# Side-chain changes in a helical minibinder directed at YbeY

The starting design was a 68-residue minibinder that laid two helices against the endoribonuclease YbeY from Alphaproteobacteria.

Target sequence: MAIDIAIDILIEAGDWGEEADIRPLIEAAVAAAIRSGGIEVPEAAELSVLLTDDAHIRVLNRDWRDKDKPTNVLSFPGSDPDEPIGPMLGDIAVAYETTAAEALDAGRPLAHHISHLIVHGLLHLFGYDHEESDEAEAMERLETAILADLGIPDPYADTQPIDGGGGDPVETKAK

Starting design: EEEEEEEEEIEQEARKFRVVLRIRLRPLFEAEKKGNEEAVERIYEEILDFIFEFIFNILIIIFRRRRR

The first helix supplied most of the interface. Its R15, K16 and V19 gathered around target L10, V20 touched target L50, and I23 lay against target L60, F76 and D91. Binder R26 and P27 rested on target W64, while binder R15 and R22 formed salt bridges with target D8 and D91, respectively. From the second helix, R42, I43 and E46 faced the target's charged pair R62 and D63.

All structures and outcomes described here were computed, and none was measured in an experiment. Each candidate was made from, and compared with, the best design available at that point, called the template.

## R to K at position 26 and R to Q at position 42

Introduced into the template, these changes produced essentially no net change in predicted binding. Binder K26 kept the contact with target W64, added target F76 and formed a hydrogen bond to the backbone of target P77. Binder Q42 gave up a salt bridge with target D63, but also removed a positive charge from beside target R62. Gains and losses may have cancelled, and neither change was kept.

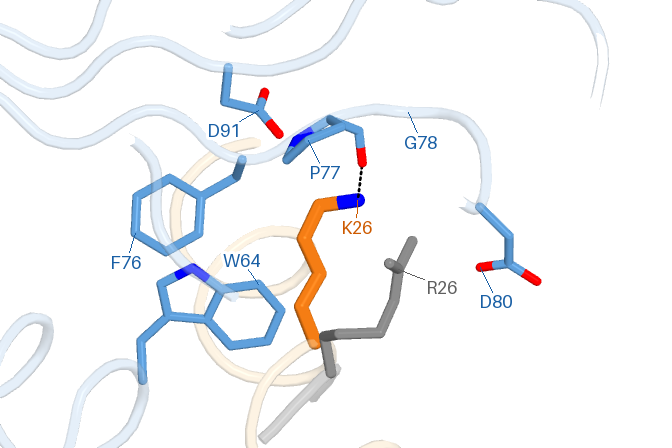
R to K at position 26 near target W64, F76 and P77, with the old side chain in gray, the new one in orange and target residues in blue. Each close-up shows one of several predicted models, with close polar atoms joined by dashes; the description keeps to bonds found in a majority of the models.

## K to I at position 16 and R to L at position 65

When the binder took on these changes, the result was a predicted improvement in binding. Binder K16 had touched only target L10, whereas I16 lay against both L10 and E12. Binder R15 also gained a hydrogen bond to the backbone of target I9, and binder R24 a salt bridge with target D63. Position 65 made no lasting contact in either form. A branched hydrocarbon plausibly suited the target's leucine better than lysine had, although the two changes were not tested apart. Both entered the template.

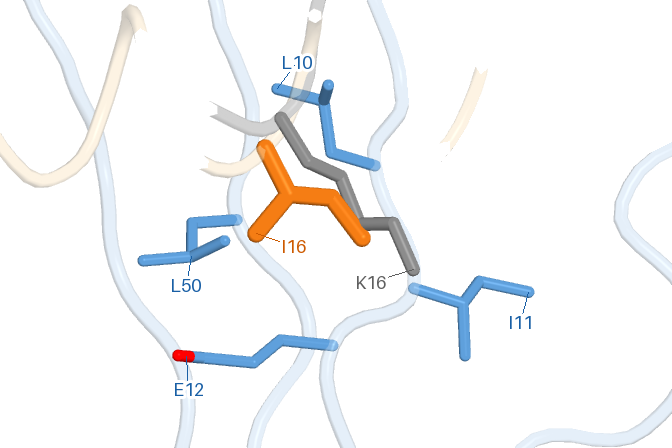
K to I at position 16, beside target L10, I11 and E12.

## R to S at position 24 and P to G at position 27

In terms of predicted binding, this candidate was impaired. Binder R24 had leaned on target L60 and paired with target D63, but serine reached neither. Binder P27 had covered target D63 and W64, whereas glycine only grazed W64. Shortening both side chains probably left this surface poorly covered, and the template was retained.

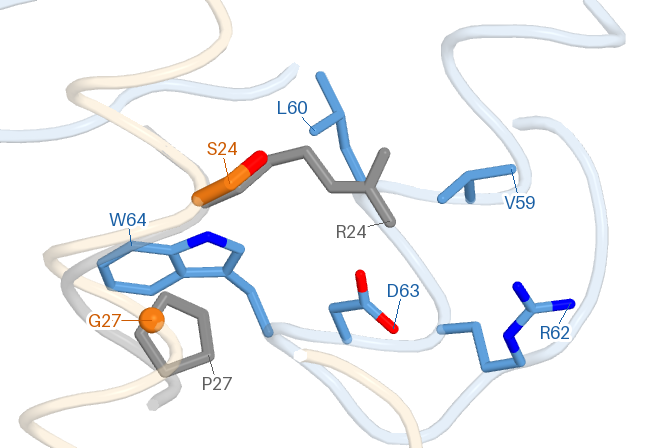
R to S at position 24 and P to G at position 27, with target L60, D63 and W64.

## R to W at position 24

With this change made, binding was predicted to be far poorer. The tryptophan still touched target L60 and replaced the salt bridge to target D63 with packing and a hydrogen bond. Elsewhere, binder P27 lost contact with D63, and binder R15 lost its hydrogen bond to target I9. The rigid ring may have shifted the helix, though these modest differences did not fully explain so large a loss. The change was discarded.

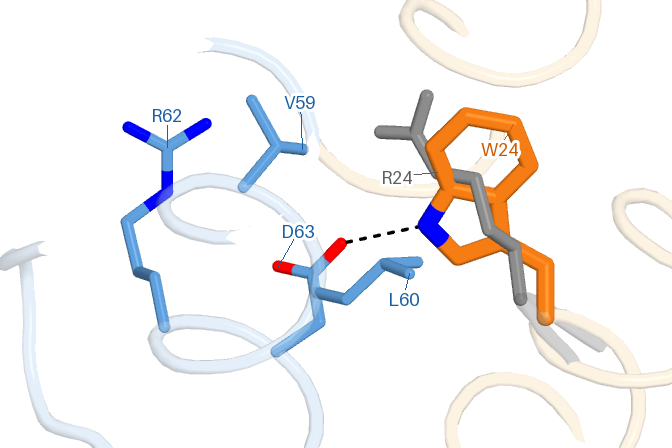
R to W at position 24, among target V59, L60, R62 and D63.

## I to F at position 16 and R to Y at position 26

The modelled complex with this candidate was less tightly bound than that with the template. Binder F16 touched target L10 and E12, as isoleucine had, and binder Y26 extended from target W64 to F76 and P77. However, binder I23 lost both its packing and its backbone hydrogen bond with target W64, and binder R24 left target L60. One or both rings may have won new contacts at the cost of the helix's fit. Neither was kept.

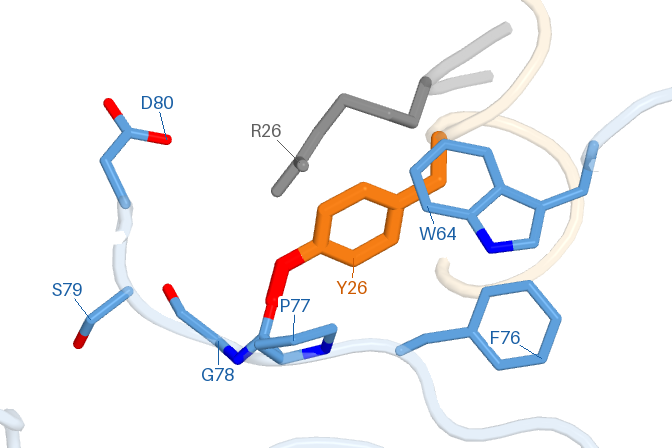
R to Y at position 26, beside target W64, F76 and P77.

## I to D at position 23

Introduced into the template, this change produced a loss in predicted binding. Binder I23 had nestled among target L60, W64, F76 and D91. Aspartate kept only the last two and brought its negative charge close to that of D91. The loss probably reflected both this repulsion and the cost of removing water from a carboxylate in a largely hydrophobic pocket. Isoleucine stayed.

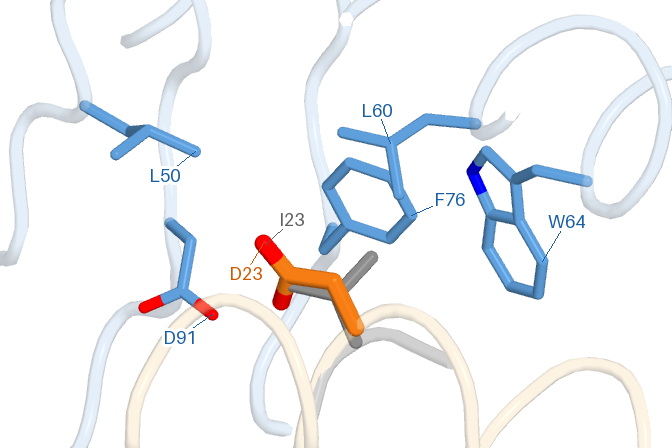
I to D at position 23, surrounded by target L60, W64, F76 and D91.

## R to Q at position 42 and E to S at position 46

When the binder took on this pair, the computed result was an improvement in binding. Binder R42 and E46 had each formed a salt bridge with one member of the target's R62 and D63 pair while lying near the like charge of the other. Neutral Q42 now rested against target R62, and S46 only skimmed the surface. Binder R24 traded its salt bridge for contact with target V59, binder I43 met target D63, and binder E53 formed a hydrogen bond to target H56.

Removing the conflicting charges may have let the second helix settle. Glutamine had brought no gain earlier alongside K26, which pointed to the serine or the combination, but serine was never tested alone. Both changes were carried forward.

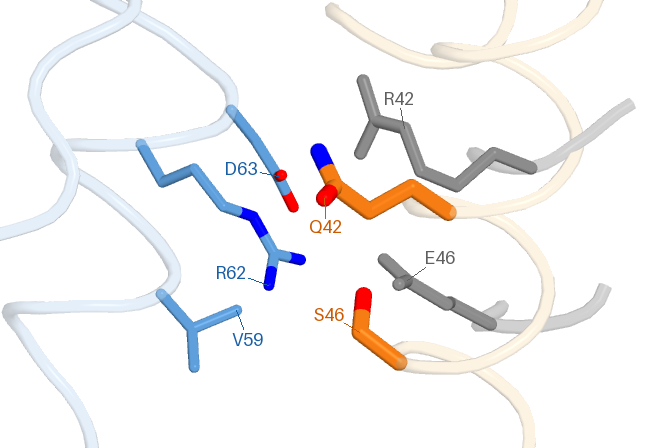
R to Q at position 42 and E to S at position 46, opposite target V59, R62 and D63.

## I to L at position 23 and I to H at position 43

As to predicted binding, this candidate was about unchanged. Binder L23 kept target L60 and F76 and the backbone hydrogen bond to target W64, though it no longer packed against W64 or D91. Binder H43 preserved the contact with target D63 and added a hydrogen bond to it. The pocket appeared to tolerate another aliphatic residue of the same size, at least in this pairing. The template stayed as it was.

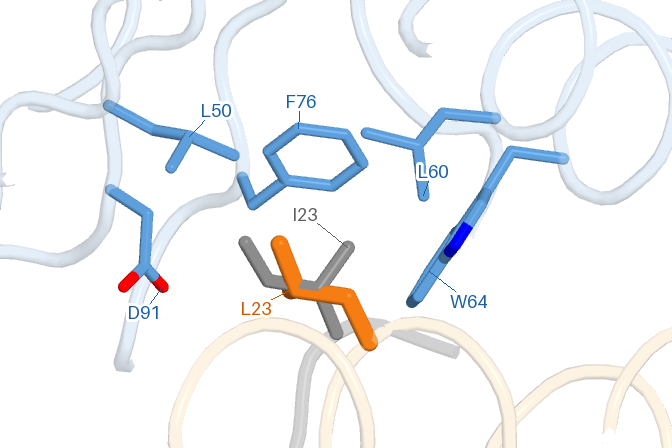
I to L at position 23, with target L50, L60, W64 and F76.

## R to L at position 15 and I to R at position 23

With these changes made, binding was expected to be far poorer. The binder could not be placed reliably, so its new contacts were unknown. Leucine could not reproduce the salt bridge from binder R15 to target D8, and arginine would have brought a long, charged chain into the pocket around target L60 and F76. Either could have contributed, and both were discarded.

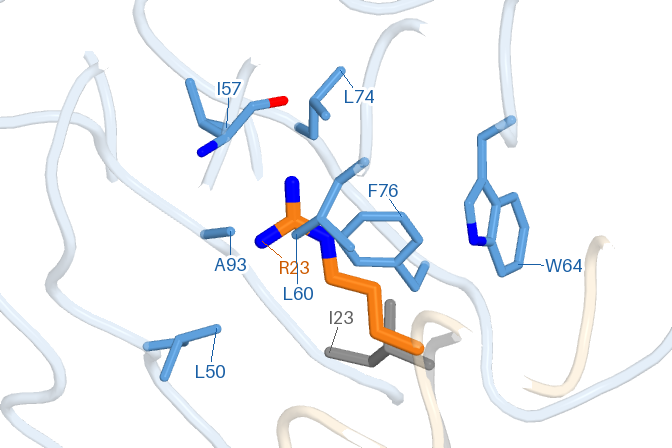
I to R at position 23, laid onto the earlier design's pose, among target L50, L60, W64 and F76.

## I to A at position 16 and I to E at position 43

This candidate was predicted to bind far less tightly than the template, and no dependable arrangement of the complex emerged. Alanine removed most of the side chain that had covered target L10 and E12, while glutamate put an acid where binder I43 had touched target D63. Lost packing and charge repulsion were both plausible causes. Neither change was adopted.

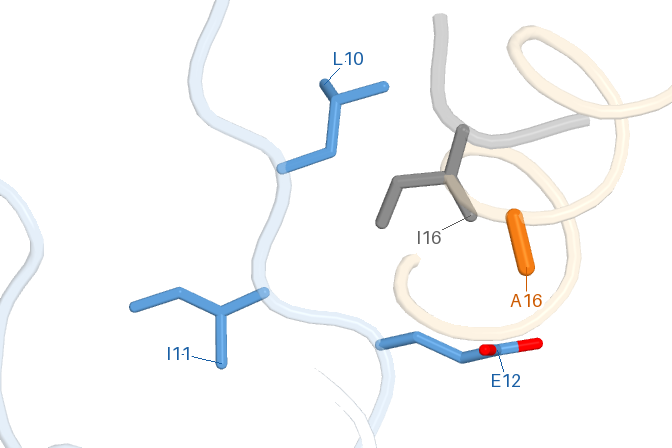
I to A at position 16, near target L10, I11 and E12.

## I to A at position 16 and E to A at position 53

Introduced into the template, the two alanines produced a large loss in predicted binding. Binder A16 still touched target L10 but fell short of E12, and binder A53 could not form the hydrogen bond to target H56. The backbone hydrogen bond from binder I23 to target W64 also disappeared, as did the contact of binder R24 with target V59. Both candidates carrying A16 had thus fared badly, suggesting a need for more bulk there, although neither isolated that change. The template was retained.

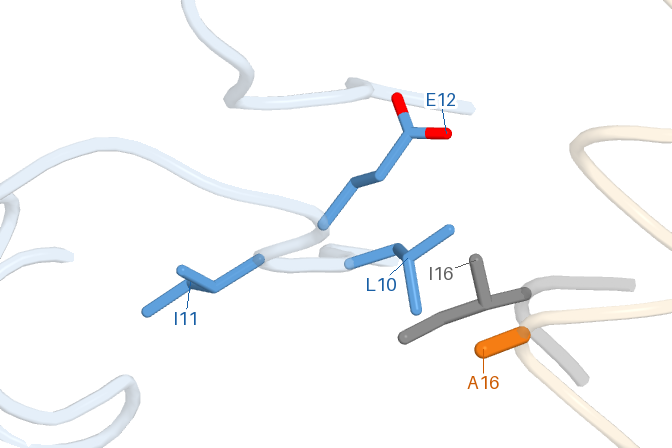
I to A at position 16, shown with target L10, I11 and E12.

## R to Y at position 22 and I to S at position 23

When the binder took on these changes, the result was a large predicted loss of binding. Its position on the target became too uncertain for contacts to be read. Tyrosine lacked the charge that had paired binder R22 with target D91, and serine was presumably too small and polar for the neighbouring pocket. The pair was set aside.

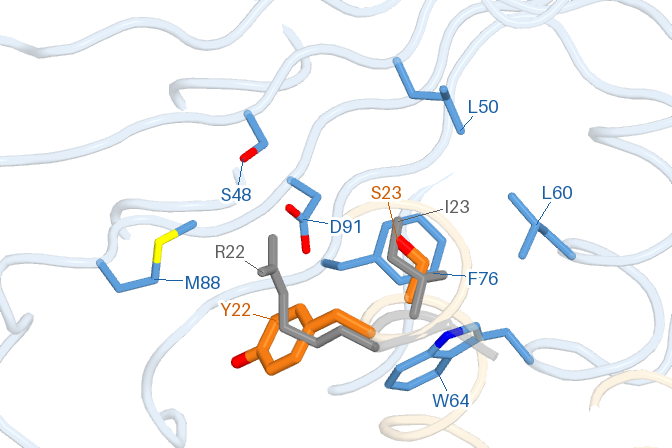
R to Y at position 22 and I to S at position 23, with target L60, W64, F76 and D91.

## R to N at position 22 and I to D at position 23

In its predicted binding, this candidate was severely impaired, and it too lacked a reliable placement. Aspartate alone had caused a smaller loss on an earlier template. Removing the arginine may have compounded that loss by leaving the new acid near target D91 without an adjacent positive charge. Neither change was kept.

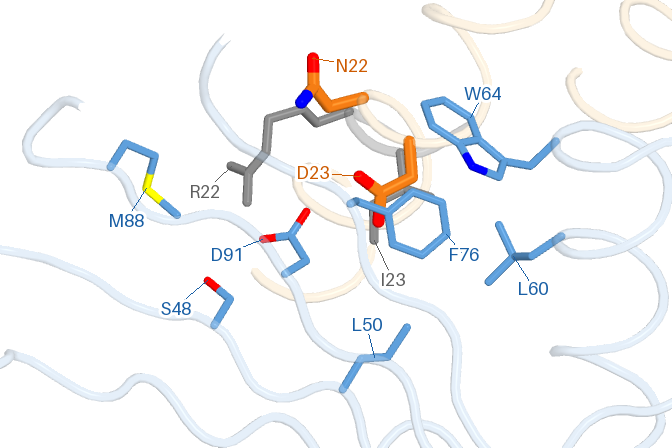
R to N at position 22 and I to D at position 23, with target L60, F76, M88 and D91.

## P to M at position 27

With this change made, binding was expected to be comparable. Methionine kept proline's contacts with target D63 and W64 and also reached target L60 and F76. Binder R22 gained a hydrogen bond to target S48, and binder E30 met target W64. In exchange, W64 lost its hydrogen bond with the backbone of binder I23 and its contact with binder R26. The interface seemed to have been rearranged without net benefit, and proline remained.

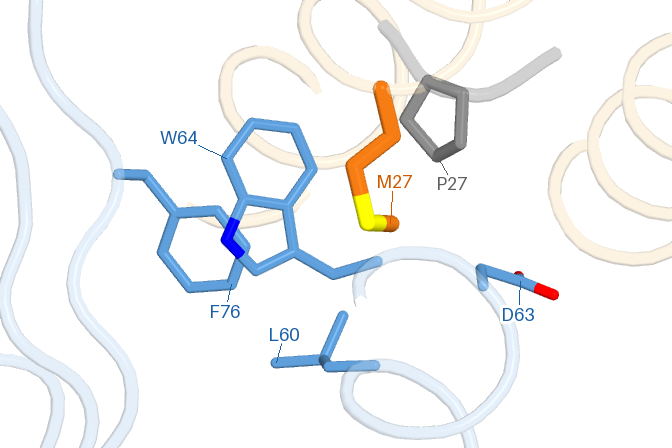
P to M at position 27, beside target L60, D63, W64 and F76.

## V to L at position 20 and I to A at position 23

This candidate was computed to bind far less tightly than the template, with no trustworthy model of how it sat. Binder V20 had rested on target L50, where a larger leucine might have been crowded, and alanine would have left much of isoleucine's pocket empty. The two effects could not be separated, and the template was retained.

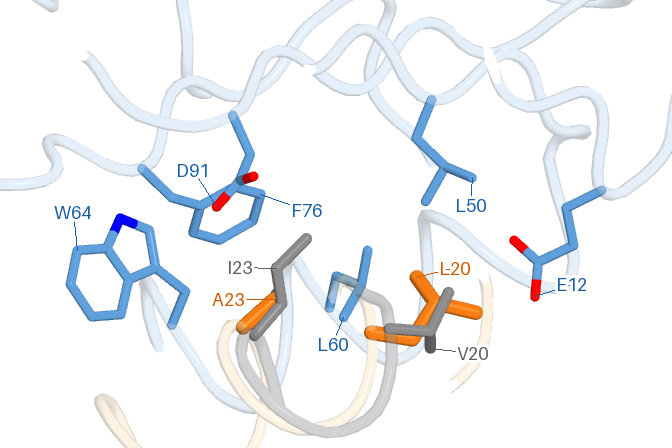
V to L at position 20 and I to A at position 23, with target L50, L60, W64 and F76.

## F to Y at position 50

Introduced into the template, this change produced a gain in predicted binding. Both rings only brushed target E12, so the contacts did not explain the gain. The added hydroxyl may simply have suited a polar edge of the interface. Tyrosine was carried forward.

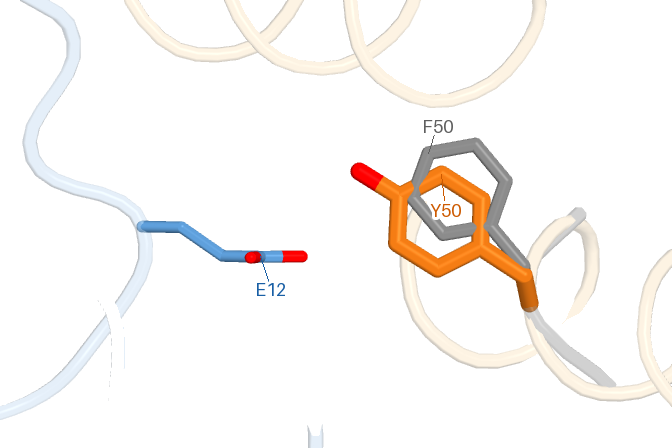
F to Y at position 50, near target E12.

## The resulting design and what the predictions favored

The best design overall was the Y50 candidate, which also carried I16, Q42, S46 and L65. It was predicted to bind far better than the starting design, and its interface was modelled with confidence.

Final design: EEEEEEEEEIEQEARIFRVVLRIRLRPLFEAEKKGNEEAVEQIYESILDYIFEFIFNILIIIFRLRRR

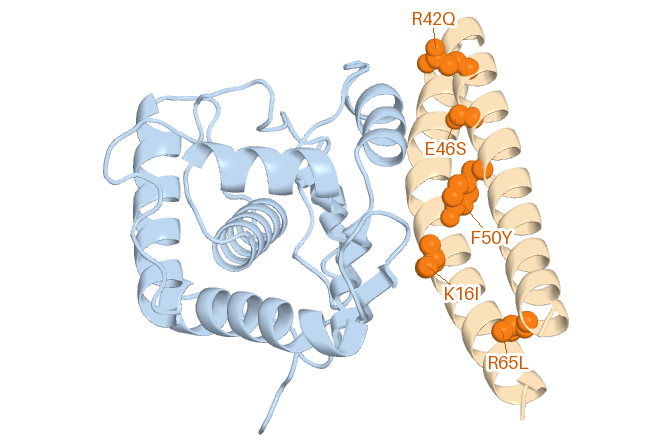
The whole final complex, with the target in pale blue, the binder in pale orange and the side chains that differ from the start as orange spheres.

The predictions favored a first helix that presented medium-sized aliphatic side chains: I16 and V19 against target L10, V20 against target L50, and I23 among target L60, W64 and F76. Leucine appeared tolerable at position 23. Arginines bordered this strip in the final model, with binder R22 paired to target D91, R24 lying on target V59, and R26 touching target W64 while pairing with target D80. Proline or methionine served at position 27, over target D63 and W64.

On the second helix, the predictions favored uncharged residues opposite target R62 and D63, namely Q42, I43 and S46, the last of which formed a hydrogen bond to D63 in the final model. Tyrosine was preferred to phenylalanine at position 50, and binder E53 kept its hydrogen bond to target H56.

The predictions argued against charged or very small residues at position 23 and tryptophan at position 24. With less certainty, because the changes came in pairs, they also disfavored alanine at 16, aromatic rings at 16 and 26 together, shortening 24 and 27 together, losing R22, and an acid at 43. Additional contacts alone did not ensure better predicted binding, particularly when they displaced existing ones around target W64.